Interviewer: The target is an AMIN domain-containing protein: MRLLFLILIALPAKAQDTATETAGPAPRYHLEMVAVKKVSGNEEKIYFMFDGPRPPRTFFTETGPLRVVSVFSDTRPGRDVAMLDEADGRLVQTVRVGRHDEDGPDVWVVLDLVPGLEYELEHIFMEGKIYLLIVKKR

The starting antibody Fv, with each chain numbered sequentially, is: VH: QVQLKESGPGLVAPSQSLSITCTVSGFTFTVVSLNWVRQPPEKGLEWLGMILDGVPPLYNSALKSRLSITKDNSKSQVFLKMNSLQTDDTARYYCAMLEYRTLPEYWGQGTLVTVSA VL: NIMMTQSPSSLAVSAGEKVTMSCKSSQSLFSEFYQKNMLAWYQQKPGQSPKLLIYWASTRASGVPDRFTGSGSGTDFTLTINSVQTEDLAVYYCHQHFYGRTFGGGTKLEIK

Backbone model:
């Protein structure tokens, strides 16, 4: 609801940032890559590369179509990250990447799952740089 | 049974490039990272980088500008290239599977590379 | 990069003695994700490749004798060998994988 912070978040120029270290909500980190790898009819893997110190928070949506959301705090999408990937997998239909600025600059990655199936998640955080999310069909 | 074997040039002149091949047997490339580690004579271990299927390779930031890690899944091989060699790049070069969650760790025997004029 | 410092650089003991060696990191290795310290200990015997002894600071790898004990947390870690055997002659390395990977400089264990 607070409109005040939108101006400080949206810095279009690539020039040197002159904001104070505490003033702007400019994200410190980058989501550098999102890739889907299809393993089998029962398992698909989503790899995330990012330079932040903490893994994303990942959860199923509670309402509407069944989705998986990964939230990367204080993060912006890198140049090579597609905002929409029509993966057309047997489990993961699409991958959507969006900015969410309500409590600071976050990136949300949303997996739209094939409906009518039951899913489990497994996740691994490697080297402080790679988050591997494994979507499994029950 | 998993086995790793490095194959390299032995002797290389300064300023040239190093190419080493790691051949993996008894394992399919799926989740496990393949790492390169070197050890100069009478000195400690230095991690160079890794490759994991599905992502670009990660490199030791101090050496990143000189390193390239690639793979050929059809041959079960991983390749290390290092440019602009100097005498202090003389070391035993290992490939290793360092992933703790999926399998026991595996190390090759390493291959000695001597950089000398 | 995370700096890893081991001490002492070498030590010499008689068989049956207890040894302790130190590893310190320039920042905490505690992963909130895993609820573990991302610190491992490796043994390298003369002429051999490194072998994993301890992971997550205190968990023995498969086949590692009970005399090897890892302890510590955050930035300060210790490897203890409660009763050194002659086959324990090696260099011992600590290794972090919290962010990137870094080995310590090693502690060489010799038998008098």
């Amino acid at each position: 609801m607070r409109l005040l912070f939108l101006i400080l978040i949206a810095l279009p120029a690539k020039a040197q940032d002159t904001a104070t270290e505490t003033a702007g909500p400019a994200p410190r980190y980058h989501l550098e890559m999102v890739a889907v790898k299809k393993v089998s009819g029962n398992e698909e893997k989503i790899y995330f590369m990012f330079d932040g110190p903490r893994p994303p928070r990942t959860f199923f949506t509670e309402t509407g179509p069944l989705r998986v959301v990964s939230v990367f705090s204080d993060t912006r999408p890198g140049r090579d990250v597609a905002m929409l990937d029509e993966a057309d997998g047997r489990l993961v239909q699409t991958v959507r990447v969006g900015r969410h600025d309500e409590d600071g600059p976050d990136v949300w990655v949303v997996l739209d799952l094939v409906p009518g199936l039951e899913y489990e998640l497994e996740h691994i955080f490697m080297e402080g740089k790679i988050y591997l999310l494994i979507v499994k069909k029950r | 049974q998993v086995q790793l074997k490095e194959s390299g040039p032995g002797l290389v002149a300064p300023s040239q490039s190093l190419s080493i091949t790691c051949t993996v047997s008894g394992f399919t490339f799926t989740v496990v990272s393949l790492n390169w580690v070197r050890q100069p004579p009478e000195k400690g271990l230095e991690w160079l980088g890794m490759i994991l299927d599905g992502v670009p390779p990660l490199y030791n930031s101090a050496l990143k500008s000189r390193l390239s890690i690639t793979k050929d899944n059809s041959k079960s091989q991983v390749f290390l290239k290092m440019n602009s060699l100097q005498t202090d790049d003389t070391a035993r070069y290992y490939c290793a599977m360092l992933e703790y969650r999926t399998l026991p760790e595996y190390w090759g025997q390493g291959t000695l590379v001597t950089v000398s004029a | 990069n995370i700096m890893m410092t081991q001490s002492p650089s070498s030590l010499a003991v008689s068989a049956g003695e207890k040894v302790t060696m130190s590893c310190k990191s320039s920042q905490s290795l505690f992963s909130e994700f895993y609820q573990k310290n991302m610190l491992a200990w490796y043994q390298q015997k003369p002429g051999q490749s490194p072998k994993l002894l301890i992971y997550w600071a205190s968990t023995r790898a498969s086949g590692v004798p009970d005399r090897f004990t890892g302890s510590g947390s955050g930035t300060d870690f210790t490897l203890t060998i409660n009763s050194v055997q002659t086959e324990d002659l090696a260099v011992y390395y600590c290794h972090q994988h919290f962010y990137g990977r870094t080995f310590g400089g090693g502690t060489k264990l010799e038998i008098k």

Designer: Every structure and binding outcome here is predicted from a modelled interface, not measured.

Interviewer: The first mutant is light-chain His97→Asn + Gly100→Ile. His97 grazes target Glu127, and Gly100 shares a backbone-to-backbone hydrogen bond with it. Hypothetically, would these substitutions make binding worse or better?

Designer: Better, by prediction, so this becomes the incumbent. Ile100 keeps the hydrogen bond and packs against target Lys129. Asn97 has no lasting contact, and light-chain Phe33 loses target Tyr131. Isoleucine against lysine's hydrocarbon stem may explain the gain, though neither substitution is isolated.

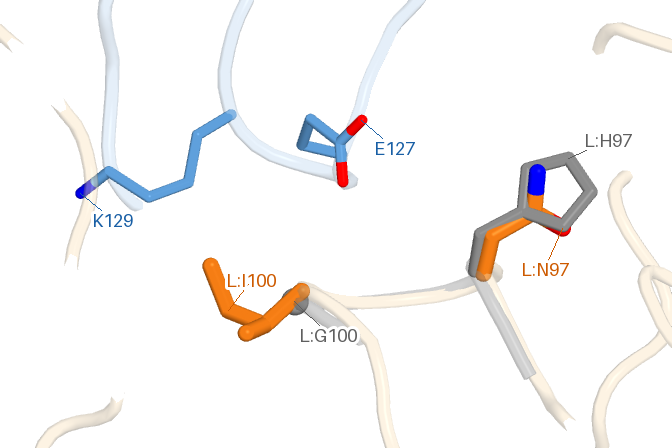
Light-chain His97→Asn + Gly100→Ile, with old side chains gray, new ones orange, and target Glu127 and Lys129 blue. Each close-up shows one of several predicted models, with close polar atoms joined by dashes; a bond that most other predictions lack is treated as absent in the text.

Interviewer: Next is heavy-chain Phe29→Tyr + Gly54→Pro. Phe29 has no stable target contact, while Gly54 skims target Met33, Ala35 and Tyr47. Is this a worse binder than the incumbent?

Designer: No, it is predicted to bind better, and both substitutions carry forward. Tyr29 remains uninvolved, while Pro54 rests on target Ala35 and Tyr47. That packing may outweigh the losses nearby: heavy-chain Asp53's backbone hydrogen bond to target Tyr47, and heavy-chain Val55's contact with target Met33 and Met49. Tyr29 could also contribute indirectly.

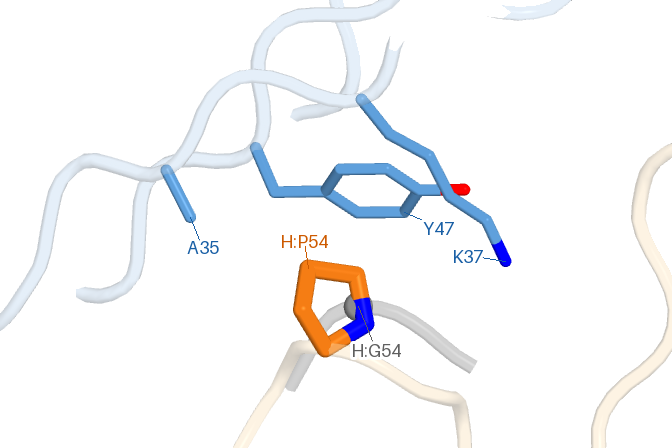
Heavy-chain Gly54→Pro beside target Ala35, Lys37 and Tyr47.

Interviewer: Take heavy-chain Leu52→Phe + light-chain Phe33→Leu. Leu52 contacts target Tyr47 and Met126, and Phe33 lies against target Pro55, His123, Ile124 and Phe125. What is the impact on binding strength?

Designer: Predicted strength decreases, so the incumbent stays. Phe52 adds target Ile130, but Leu33 loses target Ile124 and Phe125, and heavy-chain Asp53 loses its salt bridge to target Lys37. Leucine probably covers less of the strand than a broad ring does, although either substitution could be responsible.

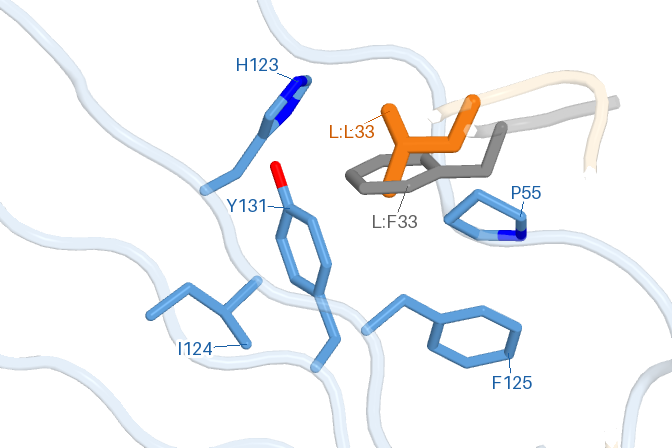
Light-chain Phe33→Leu with target Pro55, His123, Ile124, Phe125 and Tyr131.

Interviewer: Now heavy-chain Thr30→Leu + light-chain Tyr34→Phe. Thr30's backbone hydrogen-bonds to target Lys45. Tyr34 packs against target Phe125 and hydrogen-bonds to its backbone. Would this mutant bind less well than the incumbent?

Designer: Yes, far less well in the model. Phe34 touches target Ile124 and Phe125 but lacks the hydroxyl for that bond. Leu30 disengages, and heavy-chain Val31 loses target Leu132. Giving up both hydrogen bonds plausibly explains the drop.

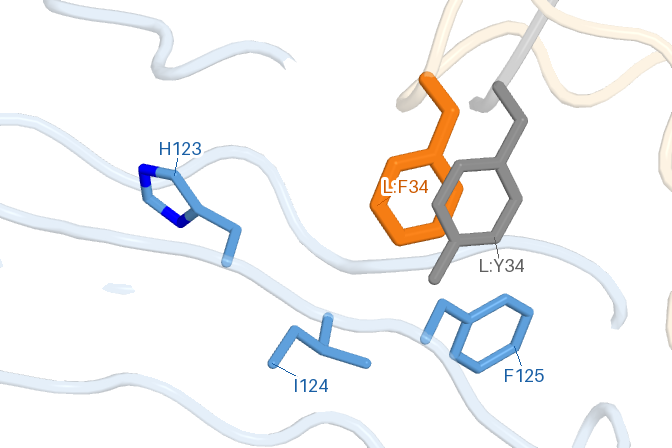
Light-chain Tyr34→Phe beside target His123, Ile124 and Phe125.

Interviewer: Consider heavy-chain Pro56→Leu + Arg101→Ser. Pro56 sits on target Met33 and Met49, and Arg101 hydrogen-bonds to the backbone of target Phe125. Would this make binding worse or better?

Designer: Much worse, by prediction. Leu56 retains only target Met49, Ser101 makes no lasting contact, and heavy-chain Val55 loses target Ile130. Serine is probably too short to replace arginine, and removing proline may loosen CDR-H2.

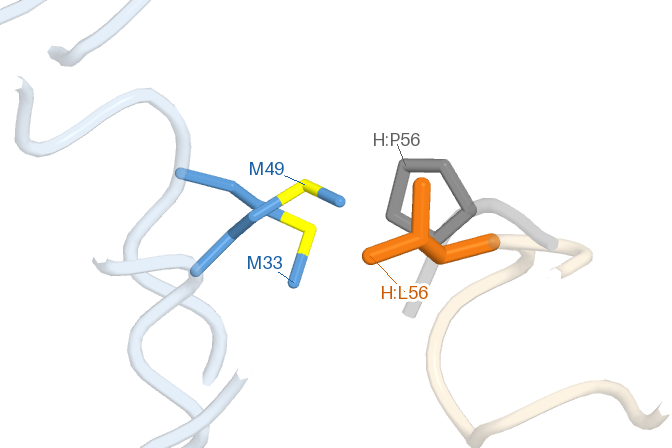
Heavy-chain Pro56→Leu with target Met33 and Met49.

Interviewer: Heavy-chain Pro54→Ile replaces the CDR-H2 residue resting on target Ala35 and Tyr47. Is the result a worse binder than the incumbent?

Designer: No, it is predicted to bind better and becomes the incumbent. Ile54 keeps those contacts and reaches target Lys37. Heavy-chain Asp53 gains packing against that lysine and a hydrogen bond to target Tyr47, while heavy-chain Met50 meets target Glu127. The larger hydrophobic side chain seems to fit this part of the sheet more fully.

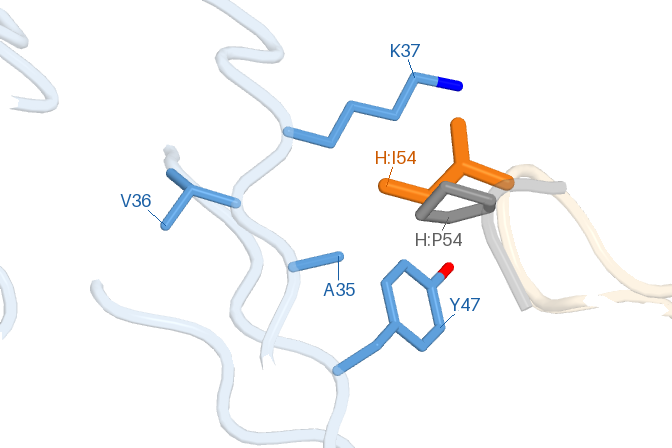
Heavy-chain Pro54→Ile beside target Ala35, Val36, Lys37 and Tyr47.

Interviewer: Next comes heavy-chain Pro56→Ser + light-chain Phe98→Leu. Pro56 contacts target Met33 and Met49, while Phe98 only brushes target Glu127 and Gly128. How does binding strength respond?

Designer: It decreases in the model. Leu98 gains a backbone-to-backbone hydrogen bond with target Gly128, but Ser56 scarcely reaches the methionines. A small polar residue likely suits that greasy patch poorly, though the two effects are not separated.

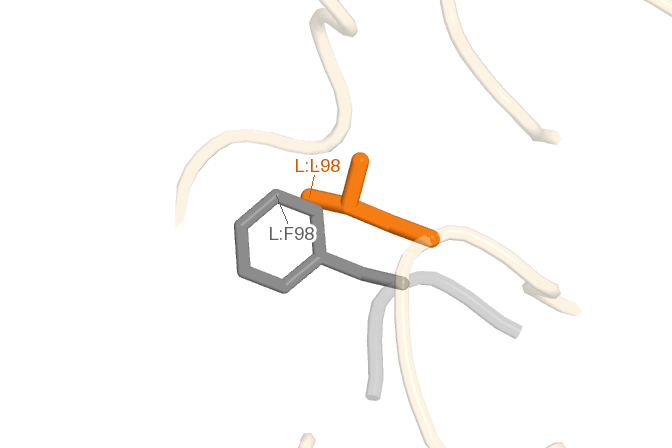
Light-chain Phe98→Leu, with no target residue near enough to draw.

Interviewer: Heavy-chain Val55→Phe enlarges a residue touching target Met33, Tyr47 and Ile130. Would it bind less well than the incumbent?

Designer: Yes, it is expected to bind far less well. Phe55 keeps those contacts and adds target Met49, while heavy-chain Leu58 loses target Ile130. The contacts alone don't explain so large a drop. The ring may crowd a space that suits valine.

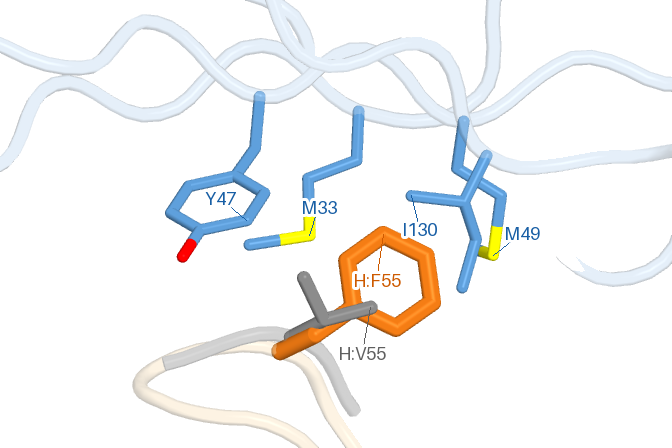
Heavy-chain Val55→Phe among target Met33, Tyr47, Met49 and Ile130.

Interviewer: Take heavy-chain Tyr100→Lys + light-chain Phe33→Leu. Tyr100, in CDR-H3, lies against target Met126 and hydrogen-bonds to target Glu127. Phe33 covers target Pro55 and His123 through Phe125. Hypothetically, is binding worse or better?

Designer: Worse, as predicted here. Lys100 finds no stable partner, despite a charge that could complement glutamate, and Leu33 keeps only target Pro55 and Phe125. Heavy-chain Arg101 loses its salt bridge to target Glu122, and heavy-chain Thr30 its bond to target Lys45. Removing either aromatic ring could contribute.

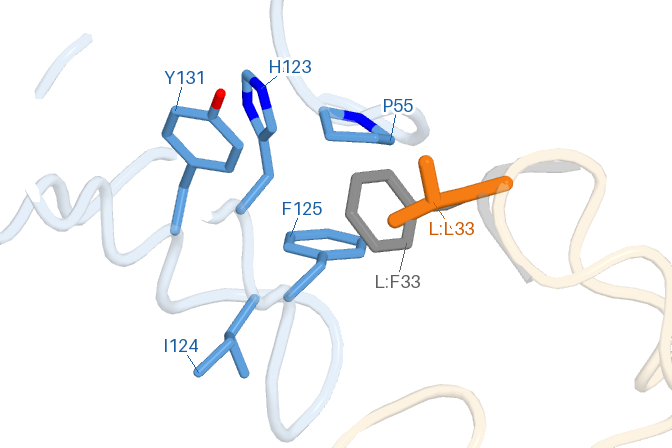
Light-chain Phe33→Leu beside target Pro55, His123, Ile124, Phe125 and Tyr131.

Interviewer: Now heavy-chain Ile54→Thr + light-chain Glu32→Gln. Ile54 packs against target Ala35, Lys37 and Tyr47, and Glu32 grazes target Arg54. Is this a worse binder than the incumbent?

Designer: Yes, its computed binding is worse. Gln32 still just grazes that arginine, while Thr54 only skims the patch isoleucine covers. Reduced hydrophobic packing is the likelier cause, though removing a negative charge near arginine may also matter.

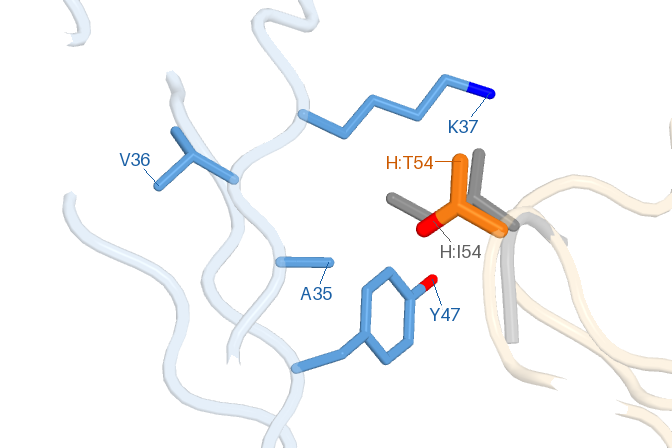
Heavy-chain Ile54→Thr with target Ala35, Val36, Lys37 and Tyr47.

Interviewer: Consider heavy-chain Tyr100→Pro + light-chain Arg101→Tyr. Tyr100 touches target Met126 and hydrogen-bonds to target Glu127, with which this arginine forms a salt bridge. What happens to binding strength?

Designer: Predicted strength falls sharply. Pro100 disengages, and Tyr101 touches the glutamate without a salt bridge. Light-chain Ile100 also loses its backbone bond there, and heavy-chain Leu58 loses target Glu127 and Ile130. Stripping polar partners from an interface glutamate is probably costly.

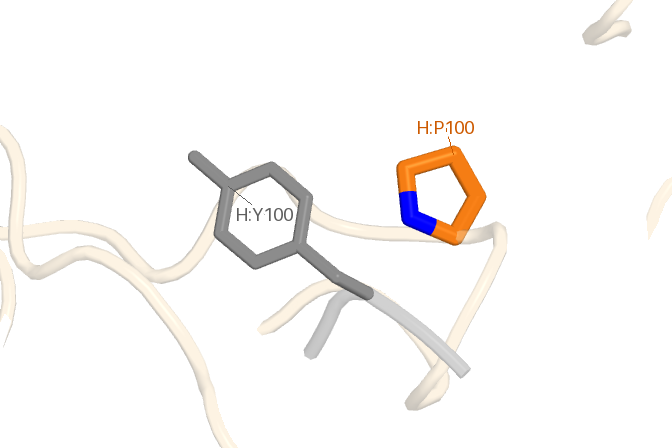
Heavy-chain Tyr100→Pro, with the old binder overlaid on the new pose and no target residue near enough to draw.

Interviewer: Heavy-chain Ile54→Thr + Tyr100→Arg replaces the isoleucine on target Ala35, Lys37 and Tyr47, and the tyrosine on target Met126 and Glu127. Would it bind less well than the incumbent?

Designer: Yes, far less well by prediction. Thr54 makes only glancing contacts and Arg100 none that persist. Heavy-chain Val31 and Val55 lose target Ile124 and Ile130, respectively. Both sites probably suffer, and arginine, like lysine, appears unable to take over tyrosine's role.

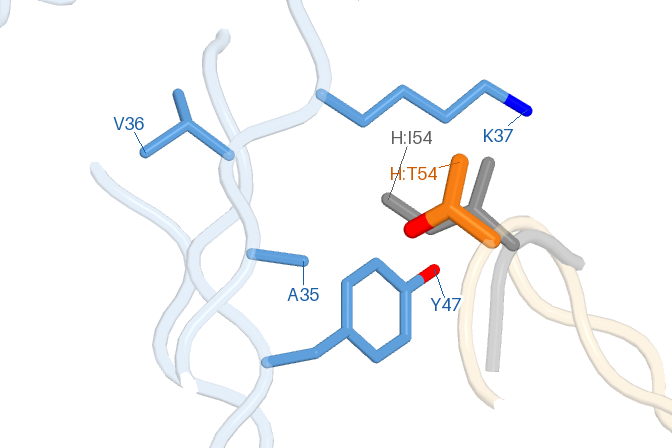
Heavy-chain Ile54→Thr beside target Ala35, Val36, Lys37 and Tyr47.

Interviewer: Heavy-chain Ile54→Gly restores the starting residue where isoleucine meets target Ala35, Lys37 and Tyr47. Would that make binding worse or better?

Designer: Much worse in the model. Gly54 hardly engages the patch. Heavy-chain Asp53 trades its packing and side-chain hydrogen bond with target Tyr47 for a backbone bond, and heavy-chain Tyr100 loses its bond to target Glu127. This lone substitution suggests that isoleucine both supplies packing and steadies the interface.

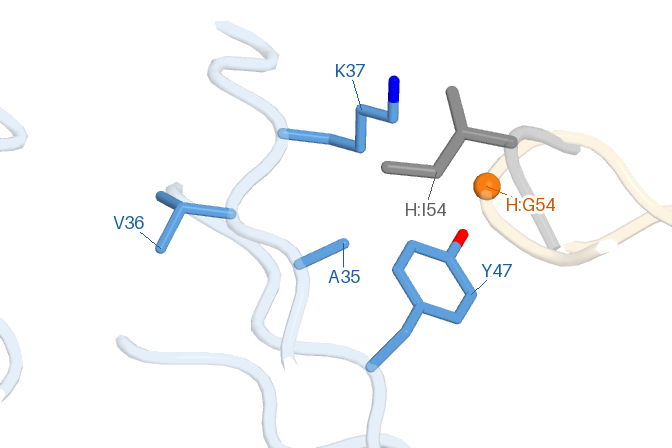
Heavy-chain Ile54→Gly with target Ala35, Val36, Lys37 and Tyr47.

Interviewer: Take heavy-chain Val31→Trp + light-chain Phe33→His. Val31 contacts target Ile124 and Leu132, and Phe33 covers target Pro55 and His123 through Phe125. Is this a worse binder than the incumbent?

Designer: Yes, it is predicted to bind worse. Trp31 loses target Leu132, His33 loses target Ile124, and heavy-chain Tyr100 leaves target Met126 and Glu127. New polar contacts to target Lys45 apparently don't compensate. Tryptophan may be too bulky, or histidine too polar, for these surfaces.

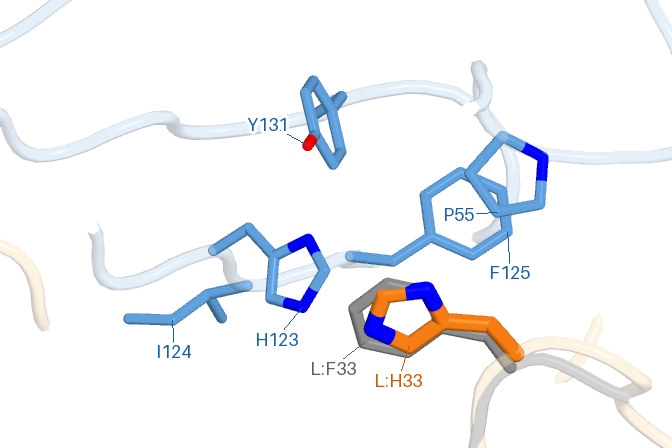
Light-chain Phe33→His with target Pro55, His123, Ile124, Phe125 and Tyr131.

Interviewer: Which design is best overall?

Designer: The one carrying light-chain His97→Asn + Gly100→Ile and heavy-chain Phe29→Tyr + Gly54→Ile, the last by way of proline. It is predicted to bind far better than the start, with a confidently modelled interface. Its sequence is: VH: QVQLKESGPGLVAPSQSLSITCTVSGFTYTVVSLNWVRQPPEKGLEWLGMILDIVPPLYNSALKSRLSITKDNSKSQVFLKMNSLQTDDTARYYCAMLEYRTLPEYWGQGTLVTVSA VL: NIMMTQSPSSLAVSAGEKVTMSCKSSQSLFSEFYQKNMLAWYQQKPGQSPKLLIYWASTRASGVPDRFTGSGSGTDFTLTINSVQTEDLAVYYCHQNFYIRTFGGGTKLEIK

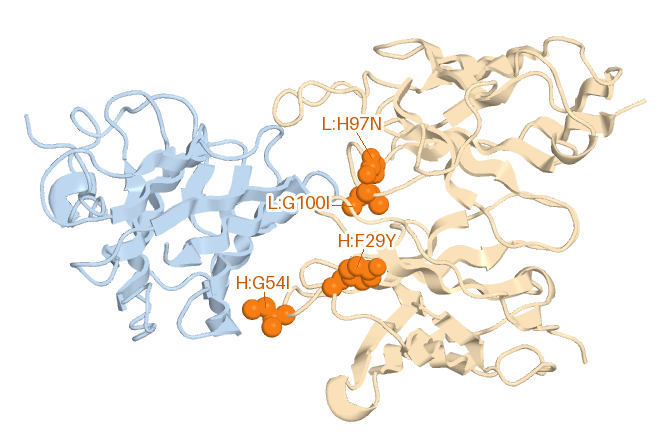
The final complex, with target pale blue, binder pale orange, and side chains that differ from the start as orange spheres.

Interviewer: What does this target want from a binder?

Designer: The predictions favor closely fitted hydrophobic residues on its sheet. The clearest cases are heavy-chain Ile54, over target Ala35, Lys37 and Tyr47, and a compact heavy-chain Val55. They disfavor glycine at the former position and phenylalanine at the latter.

The remaining preferences come from paired substitutions and are less certain. Around target Glu127, the predictions favor heavy-chain Tyr100's hydrogen bond, light-chain Arg101's charge and light-chain Ile100's backbone bond. Along target His123 through Phe125, they favor light-chain Phe33's ring and Tyr34's hydroxyl. They also favor heavy-chain Pro56 on the target methionines, a small heavy-chain Val31, and a long, charged heavy-chain Arg101 near target Glu122. They argue against adding bulk where a residue already fits, or trading hydrogen bonds and salt bridges for packing alone.